The target was a rubredoxin from Pseudomonadota, a member of a family of small proteins that hold an iron ion between cysteine side chains. The site on it consisted mainly of loops and short strands, and the binder was an antibody Fv. All structures were modeled rather than measured, so every effect on binding should be read as a prediction.

Target sequence: MGQPRFEGSYLGDRARLPDGARLECKICWWVYDPAEGDPVWQIEPGTPFTALPAHWRCPQCDGAADQFMVLGEDAA

Starting design: VH: QVQLVQSGAEVKKPGASVKVSCKASGYTSTIYQIHWVRQAPGQGLEWMGYIEFQSGYTKYAQNFQDRVTMTRDTSISTAYMELSRLRSDDTAVYYCARPGGKESPGFFAYWGQGTTVTVSS VL: DIVMSQSPSSLSASVGDRVTITCKSSQSVYDSDLDKNFLAWYQQKPGKSPKLLIYWASTRESGVPDRFSGSGSGTDFTLTISSLQPEDFATYYCQQNSYLITFGQGTKLEIK

This is the structural model for those sequences.
């Protein structure tokens, strides 16, 4: 059985994301890593995904934040 | 213009390793991915994996997981793919490719010219 | 992995013909939130790198002639060339990027 198509939600609850969680854009596979931040949006290293500006979008493809999936150690 | 220029052809013996380079130019952004796709003679395209250029994050296709390493040198805008424990059926043209950013995200708009790797048994 | 199956494996056609190549995925590549299919078509001529033709199943890449069109959704996709030109004889590949990346096995389009 292959993996399901992209999981578009981790229940949609931003408060459940750990501060250090890395997330992958479903559209282009760009990874938000809190340790790196996002230089395009001038997001400083150490910023959790949940602290990103409400209008933040993927710097590679402009996908919305709700199109990001937890880059899970237990997801494939 | 976005260009991907790869290193030259390689001839290797079974059991050796090969490291192919892919130099990117014409980019205005530091955020992009380099994917690697190979094509054996007379065969179709086989995706091997990618590296996220800024972070160095990698994801590999399952059948290459234990033999491939993808790296990059950001100071010279160059990605590398190294395949170890070569076998004769690793003979192929190896391409680097990049998705098309905001217009065609996740789809390979830019390709290198290909690097022929021949593994003679 | 999502398996991509193309049909036919090869075909012969004449300049001016309308041709249709199909691609079937083992799982749906449609995303309902985006209303998009994670499906592309590539053209490859001998000794050359592949060239992106169609992405999101039906959107033509810049510079691609309008005789090329893509259609389909979910698991069944079609590339159509409405009037073959001499430069269209090549091998065509479909590709999904819904989960990892896999290519179809290719369809070789030959003169005659």

Numbering is sequential along each chain and follows no antibody scheme. Binder residues are marked VH or VL, and unmarked residues belong to the target. In the starting design, VH Gln33, VH His35, VH Tyr50, VL Asn97 and VL Ile101 gathered around the target's Trp29, while VH Pro105, VL Leu34 and VL Trp56 lay against Ile27. Salt bridges joined VH Lys59 to Glu24 and VL Asp31 to Lys26.

Step 1 changed VH Glu52 to Asn, VH Lys102 to Gly and VL Ser98 to Phe. The glutamate had grazed Trp30 and Gln60, the lysine in CDR-H3 had rested against Cys61 and Asp62, and the serine had made no lasting contact. When these changes were modeled, the complex with the target was destabilized. None of the new residues could be placed reliably. Losing the lysine's contacts and loosening the loop with glycine may have contributed, but the three effects could not be separated.

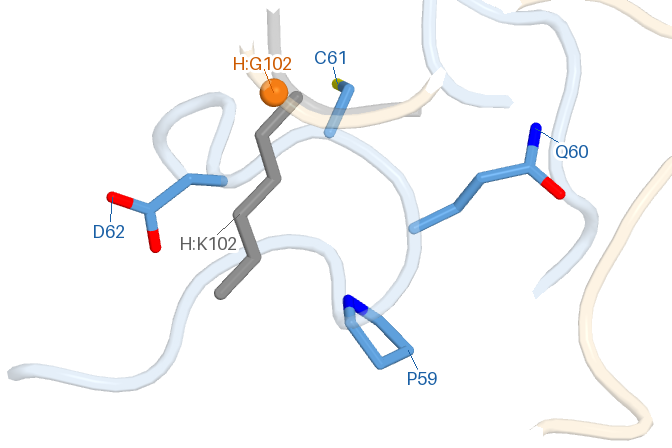
VH Lys102 to Gly, overlaid on the earlier design's pose, with the old side chain in gray, the new residue in orange and target Pro59, Gln60, Cys61 and Asp62 in blue. In every panel, a dashed line is a polar contact in that particular model; a bond that most other predictions lack is treated as absent in the text.

Step 2 changed only VH Lys102 to Asn, again replacing the side chain that met Cys61 and Asp62. The predicted verdict was that binding worsened, and the starting design remained the running best. The asparagine's position was uncertain. Together with step 1, this suggested that the position benefited from lysine's reach, its positive charge near Asp62, or both.

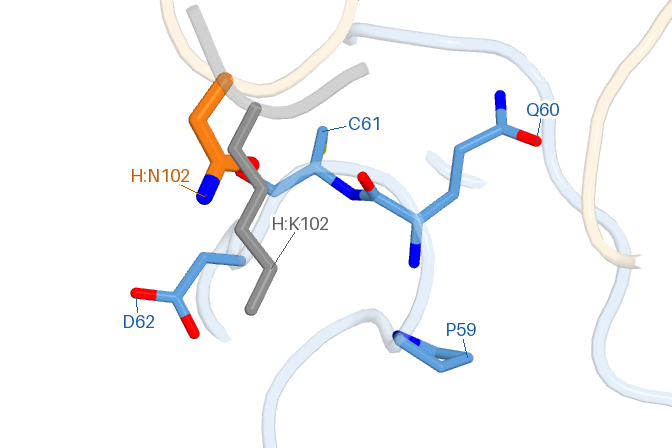
VH Lys102 to Asn, with target Pro59, Gln60, Cys61 and Asp62.

Step 3 changed VH Tyr57 to Asn in CDR-H2, where the ring had lain against Val31 and Leu71. The swap was expected to leave an about equally good binder, and it was not kept. Asparagine made no steady contact, and VH Gln33 lost its packing against Trp29. However, VH Tyr32 now met Gln60, VH Glu52 hydrogen-bonded to the Val31 backbone and VL Phe38 reached Ile27, which may have offset the losses.

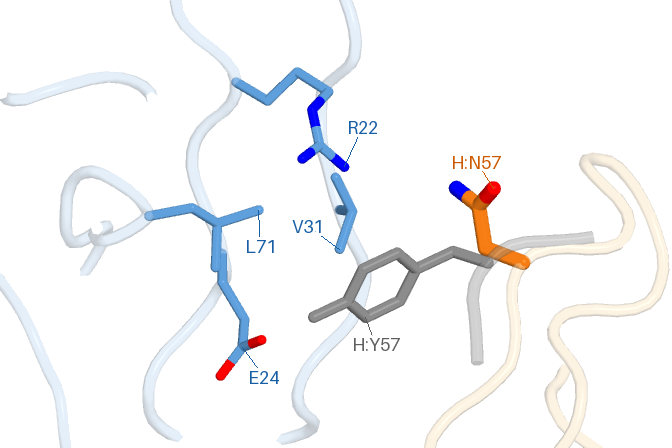
VH Tyr57 to Asn, with target Arg22, Glu24, Val31 and Leu71.

Step 4 changed VL Ser28 to Asp, VL Tyr30 to Gln and VL Tyr99 to His. Of the old residues, only VL Tyr99 in CDR-L3 had consistently touched the target, at Gln3. Set against the running best, the variant's computed binding was practically indistinguishable, and the changes were dropped. None of the new residues engaged the target, suggesting that the Gln3 contact was worth little.

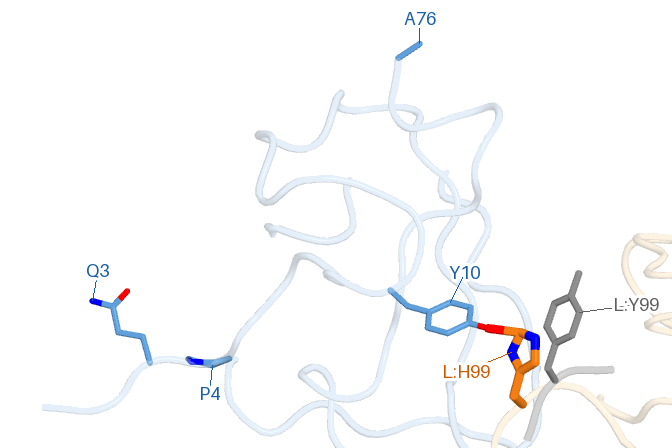
VL Tyr99 to His, with target Gln3, Pro4, Tyr10 and Ala76.

Step 5 changed VL Ile101 to Met in CDR-L3, where isoleucine had been in contact with Trp29. The variant was predicted to be a better binder than the running best, and it took that place. Methionine touched the same tryptophan. Its longer, unbranched and more flexible side chain may have fitted the indole ring more closely while keeping the contact hydrophobic.

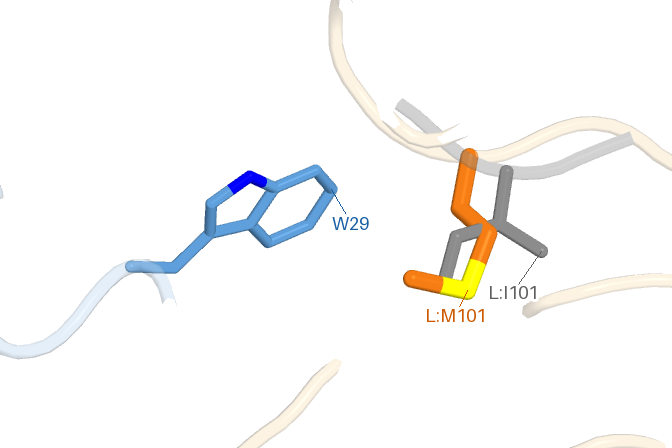
VL Ile101 to Met, with target Trp29.

Step 6 changed VH Gln33 to Phe in CDR-H1. In the running best, the glutamine had hydrogen-bonded to the Trp29 backbone and leaned on Gln60, to which its own backbone also bonded. When phenylalanine was modeled there, the complex was destabilized, and the change was set aside. The ring lay against Trp29, Trp30 and Gln60, but the hydrogen bonds were gone, as was the packing of VH Glu52 against Trp30 and of VH Gln54 against Pro39. Added nonpolar surface apparently could not repay the lost bonds and the disturbance to CDR-H2.

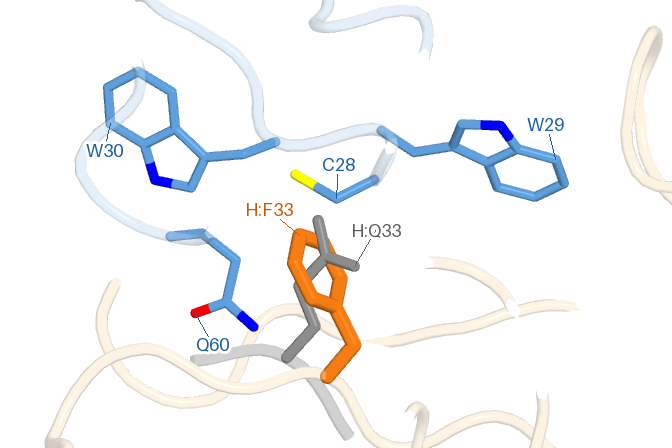
VH Gln33 to Phe, with target Cys28, Trp29, Trp30 and Gln60.

Step 7 changed VH Gln33 to Asn, starting from the same contacts with the Trp29 backbone and Gln60. The computed verdict was improved binding, and the change was carried forward with VL Met101. Asparagine hydrogen-bonded to the backbones of both Cys28 and Trp29, and its own backbone still bonded to Gln60. Being one methylene shorter, it probably presented its amide at a more suitable distance and had less flexibility to give up on binding.

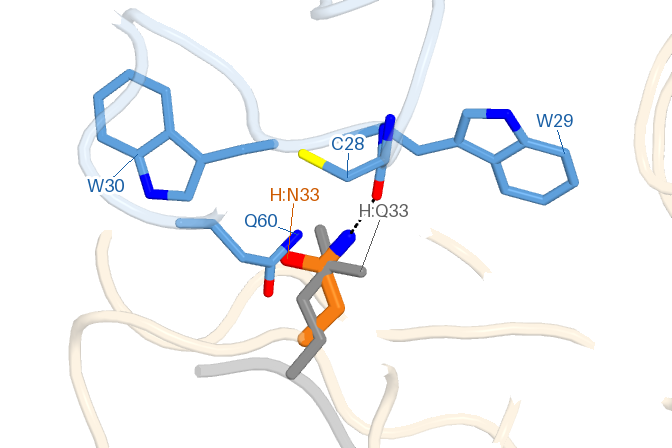
VH Gln33 to Asn, with target Cys28, Trp29, Trp30 and Gln60.

Step 8 changed VH Asn33 to Tyr, replacing the residue bonded to Cys28, Trp29 and Gln60. Swapping in tyrosine was predicted to leave a far weaker binder, so asparagine stayed. No dependable placement emerged for the new residue. Although tyrosine can form hydrogen bonds, its hydroxyl sits at the end of a rigid ring and was presumably unable to stand in for a compact amide.

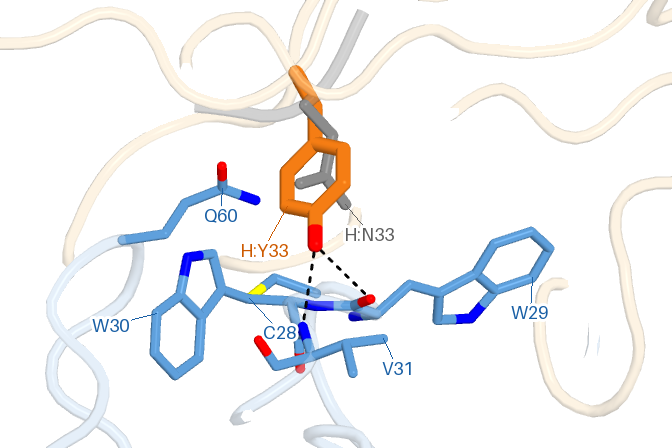
VH Asn33 to Tyr, with target Cys28, Trp29, Trp30, Val31 and Gln60.

Step 9 changed VH Asn33 to Trp, at the same hydrogen-bonded position facing Cys28, Trp29 and Gln60. Compared with the running best, its modeled binding was far inferior, and asparagine was again retained. The tryptophan could not be located with confidence. All three aromatic residues had now fared worse than the amides they replaced, which pointed to a tight space where the target backbone needed a small polar partner.

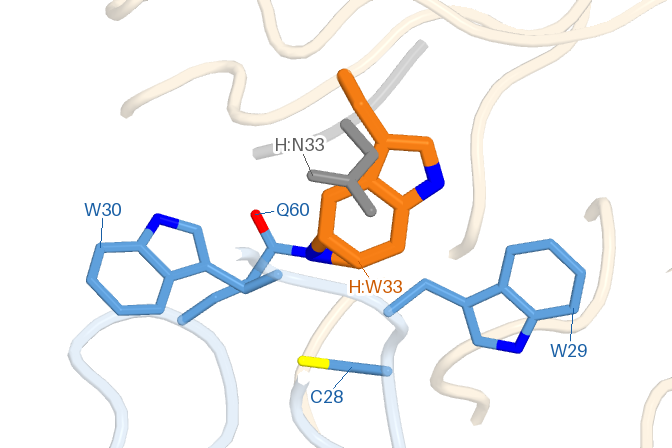
VH Asn33 to Trp, with target Cys28, Trp29, Trp30 and Gln60.

Step 10 changed the neighboring VH Tyr32 to Arg, where the tyrosine had rested on Gln60. The variant was predicted to be about as good a binder as the running best and was not adopted. Arginine preserved the Gln60 contact. Elsewhere, VH Lys102 gained contact with Cys61, VL Asp33 formed a salt bridge with Lys26 and the VL Ser98 backbone bonded to Arg5, while VH Ile31 parted from Val40 and Gln60, and VH Gln54 from Pro39. These gains and losses may have canceled.

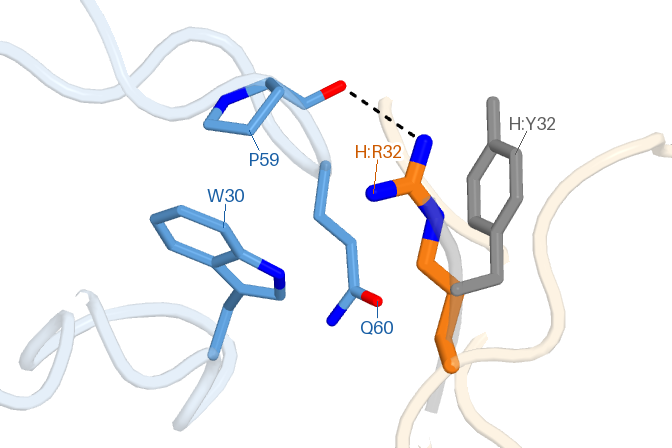
VH Tyr32 to Arg, with target Trp30, Pro59 and Gln60.

Step 11 changed VL Tyr99 to Asp. In the running best, this tyrosine had no persistent contact with the target. When aspartate was modeled in its place, the complex was essentially unaffected, and tyrosine was kept. The aspartate found no partner either, consistent with a peripheral position where size and charge mattered little.

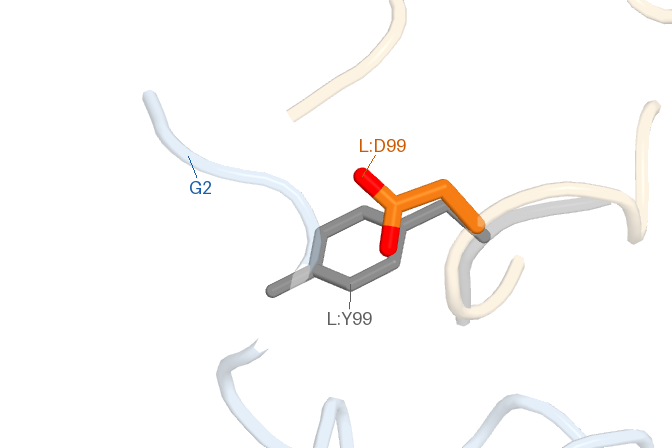
VL Tyr99 to Asp, with target Gly2.

Step 12 changed VH Glu52 to Asn, VH Gln54 to His and VL Leu39 to Phe. In CDR-H2, the glutamate had hydrogen-bonded to Trp30 and lain against Trp30 and Val31, while the glutamine had bonded to the Gly37 backbone and touched Pro39. The leucine had made no steady target contact. The predicted verdict was that binding improved, and all three changes entered the running best.

VH Asn52 kept the packing against Trp30 and Val31 and hydrogen-bonded to the backbones of Trp29 and Val31. VH His54 retained the Gly37 and Pro39 contacts and added Trp30 and Glu36, while VL Phe39 stayed clear of the target. An amide both donates and accepts hydrogen bonds, so it plausibly suited the exposed strand better than a carboxylate, and the histidine ring offered a broader packing surface. No single change could be credited, however, and VH Asn52 had also been part of the unfavorable combination in step 1.

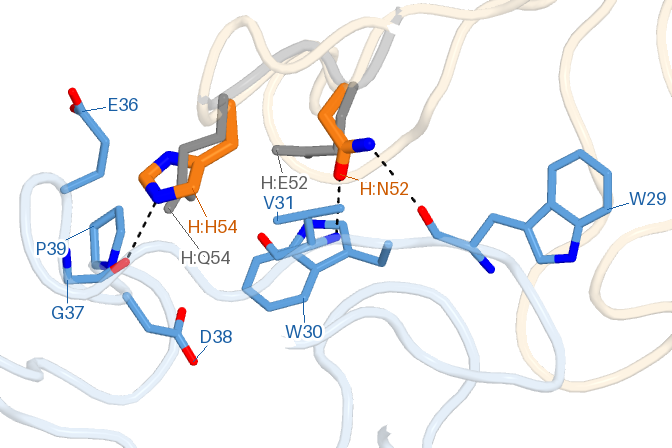
VH Gln54 to His and VH Glu52 to Asn, with target Trp29, Trp30, Val31, Glu36, Gly37 and Pro39.

Step 13 changed VL Tyr99 to Glu, at a point when the tyrosine only brushed Gly2, Gln3 and Arg5. Introducing glutamate was expected to leave binding about equally strong, and the running best was unchanged. The glutamate formed no lasting contact, even with Arg5 nearby. As with histidine and aspartate, the position seemed to contribute little, perhaps because the target's N-terminal segment was mobile.

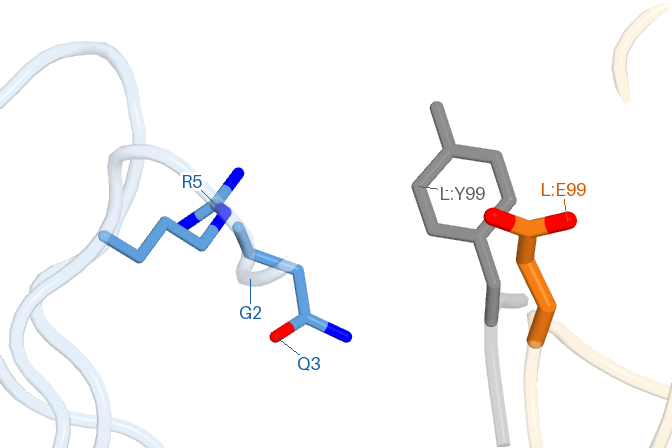
VL Tyr99 to Glu, with target Gly2, Gln3 and Arg5.

Step 14 changed VH Ile31 to Ala, VH Asn52 to Glu and VL Ser98 to Tyr. The isoleucine had met Val40 and Gln60, the asparagine had bonded to the Trp29 and Val31 backbones while touching Trp30 and Val31, and the serine's backbone had bonded to Arg5. Set against the running best, the variant's computed binding was inferior, and it was discarded. Alanine only skimmed Trp30 and Gln60, glutamate kept the packing without the hydrogen bonds, and tyrosine made no stable contact. VH Lys102 also lost its salt bridge with Asp62, though it gained contact with Cys61. Any of these losses could have contributed.

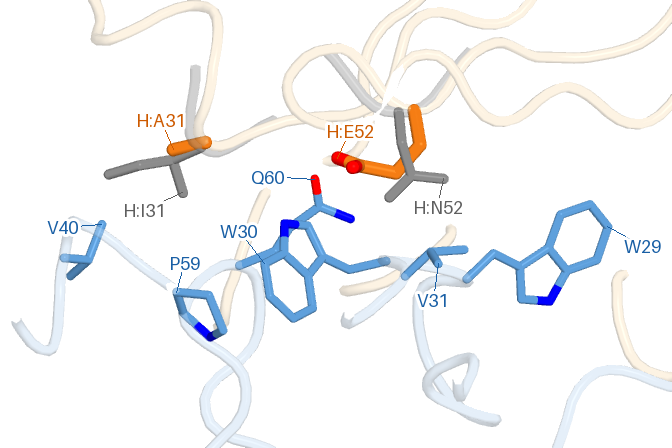
VH Asn52 to Glu and VH Ile31 to Ala, with target Trp29, Trp30, Val31, Val40, Pro59 and Gln60.

Step 15 changed VL Asn97 to Thr in CDR-L3, where the asparagine was by then only in glancing contact with Trp29. The variant was predicted to bind about as well as the running best and was not carried forward. Threonine touched Trp29 just as lightly, so either small polar residue appeared to serve.

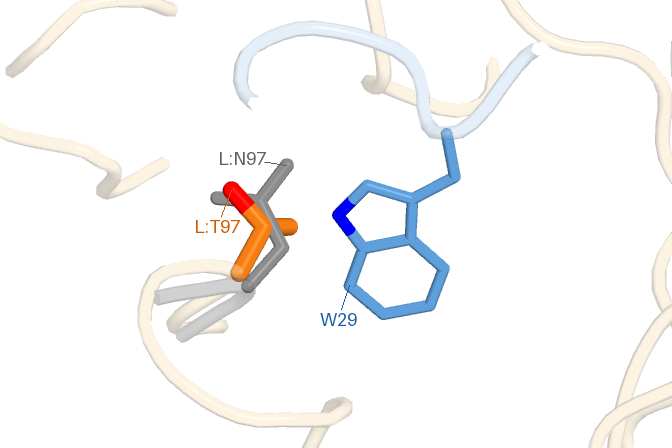
VL Asn97 to Thr, with target Trp29.

The best design overall was the one from step 12, which combined VH Gln33 to Asn, VH Glu52 to Asn, VH Gln54 to His, VL Leu39 to Phe and VL Ile101 to Met. Its predicted binding was far better than that of the starting design, and its interface was modeled with moderate confidence.

Final design: VH: QVQLVQSGAEVKKPGASVKVSCKASGYTSTIYNIHWVRQAPGQGLEWMGYINFHSGYTKYAQNFQDRVTMTRDTSISTAYMELSRLRSDDTAVYYCARPGGKESPGFFAYWGQGTTVTVSS VL: DIVMSQSPSSLSASVGDRVTITCKSSQSVYDSDLDKNFFAWYQQKPGKSPKLLIYWASTRESGVPDRFSGSGSGTDFTLTISSLQPEDFATYYCQQNSYLMTFGQGTKLEIK

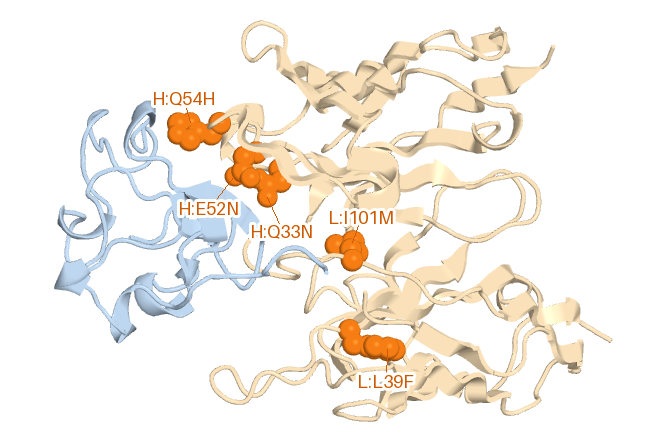
The whole final complex, with the target in pale blue, the binder in pale orange and the side chains that differ from the start as orange spheres.

Overall, the predictions favored a binder that hydrogen-bonded to the target backbone from Cys28 to Val31 and enclosed the Trp29 side chain. The clearest preferences were for a short amide at VH position 33 and for flexible, hydrophobic methionine over isoleucine at VL position 101, where it joined VH His35, VH Trp47 and VH Tyr50 around Trp29. An amide at VH position 52 and a histidine ring at VH position 54 were favored as part of a set that included VL Phe39, and a long, positive lysine was preferred at VH position 102 beside Asp62. The best design also had hydrophobic VH Ile31 against Val40, nonpolar cover for Ile27 from VH Pro105, VL Leu34, VL Phe38 and VL Trp56, and salt bridges from VH Lys59 to Glu24 and VL Asp31 to Lys26, although none of these was tested alone.

The substitutions tried at VH positions 32 and 57 and VL positions 28, 30, 97 and 99 made little predicted difference. The predictions disfavored short, neutral replacements for VH Lys102 and, above all, aromatic bulk at VH position 33.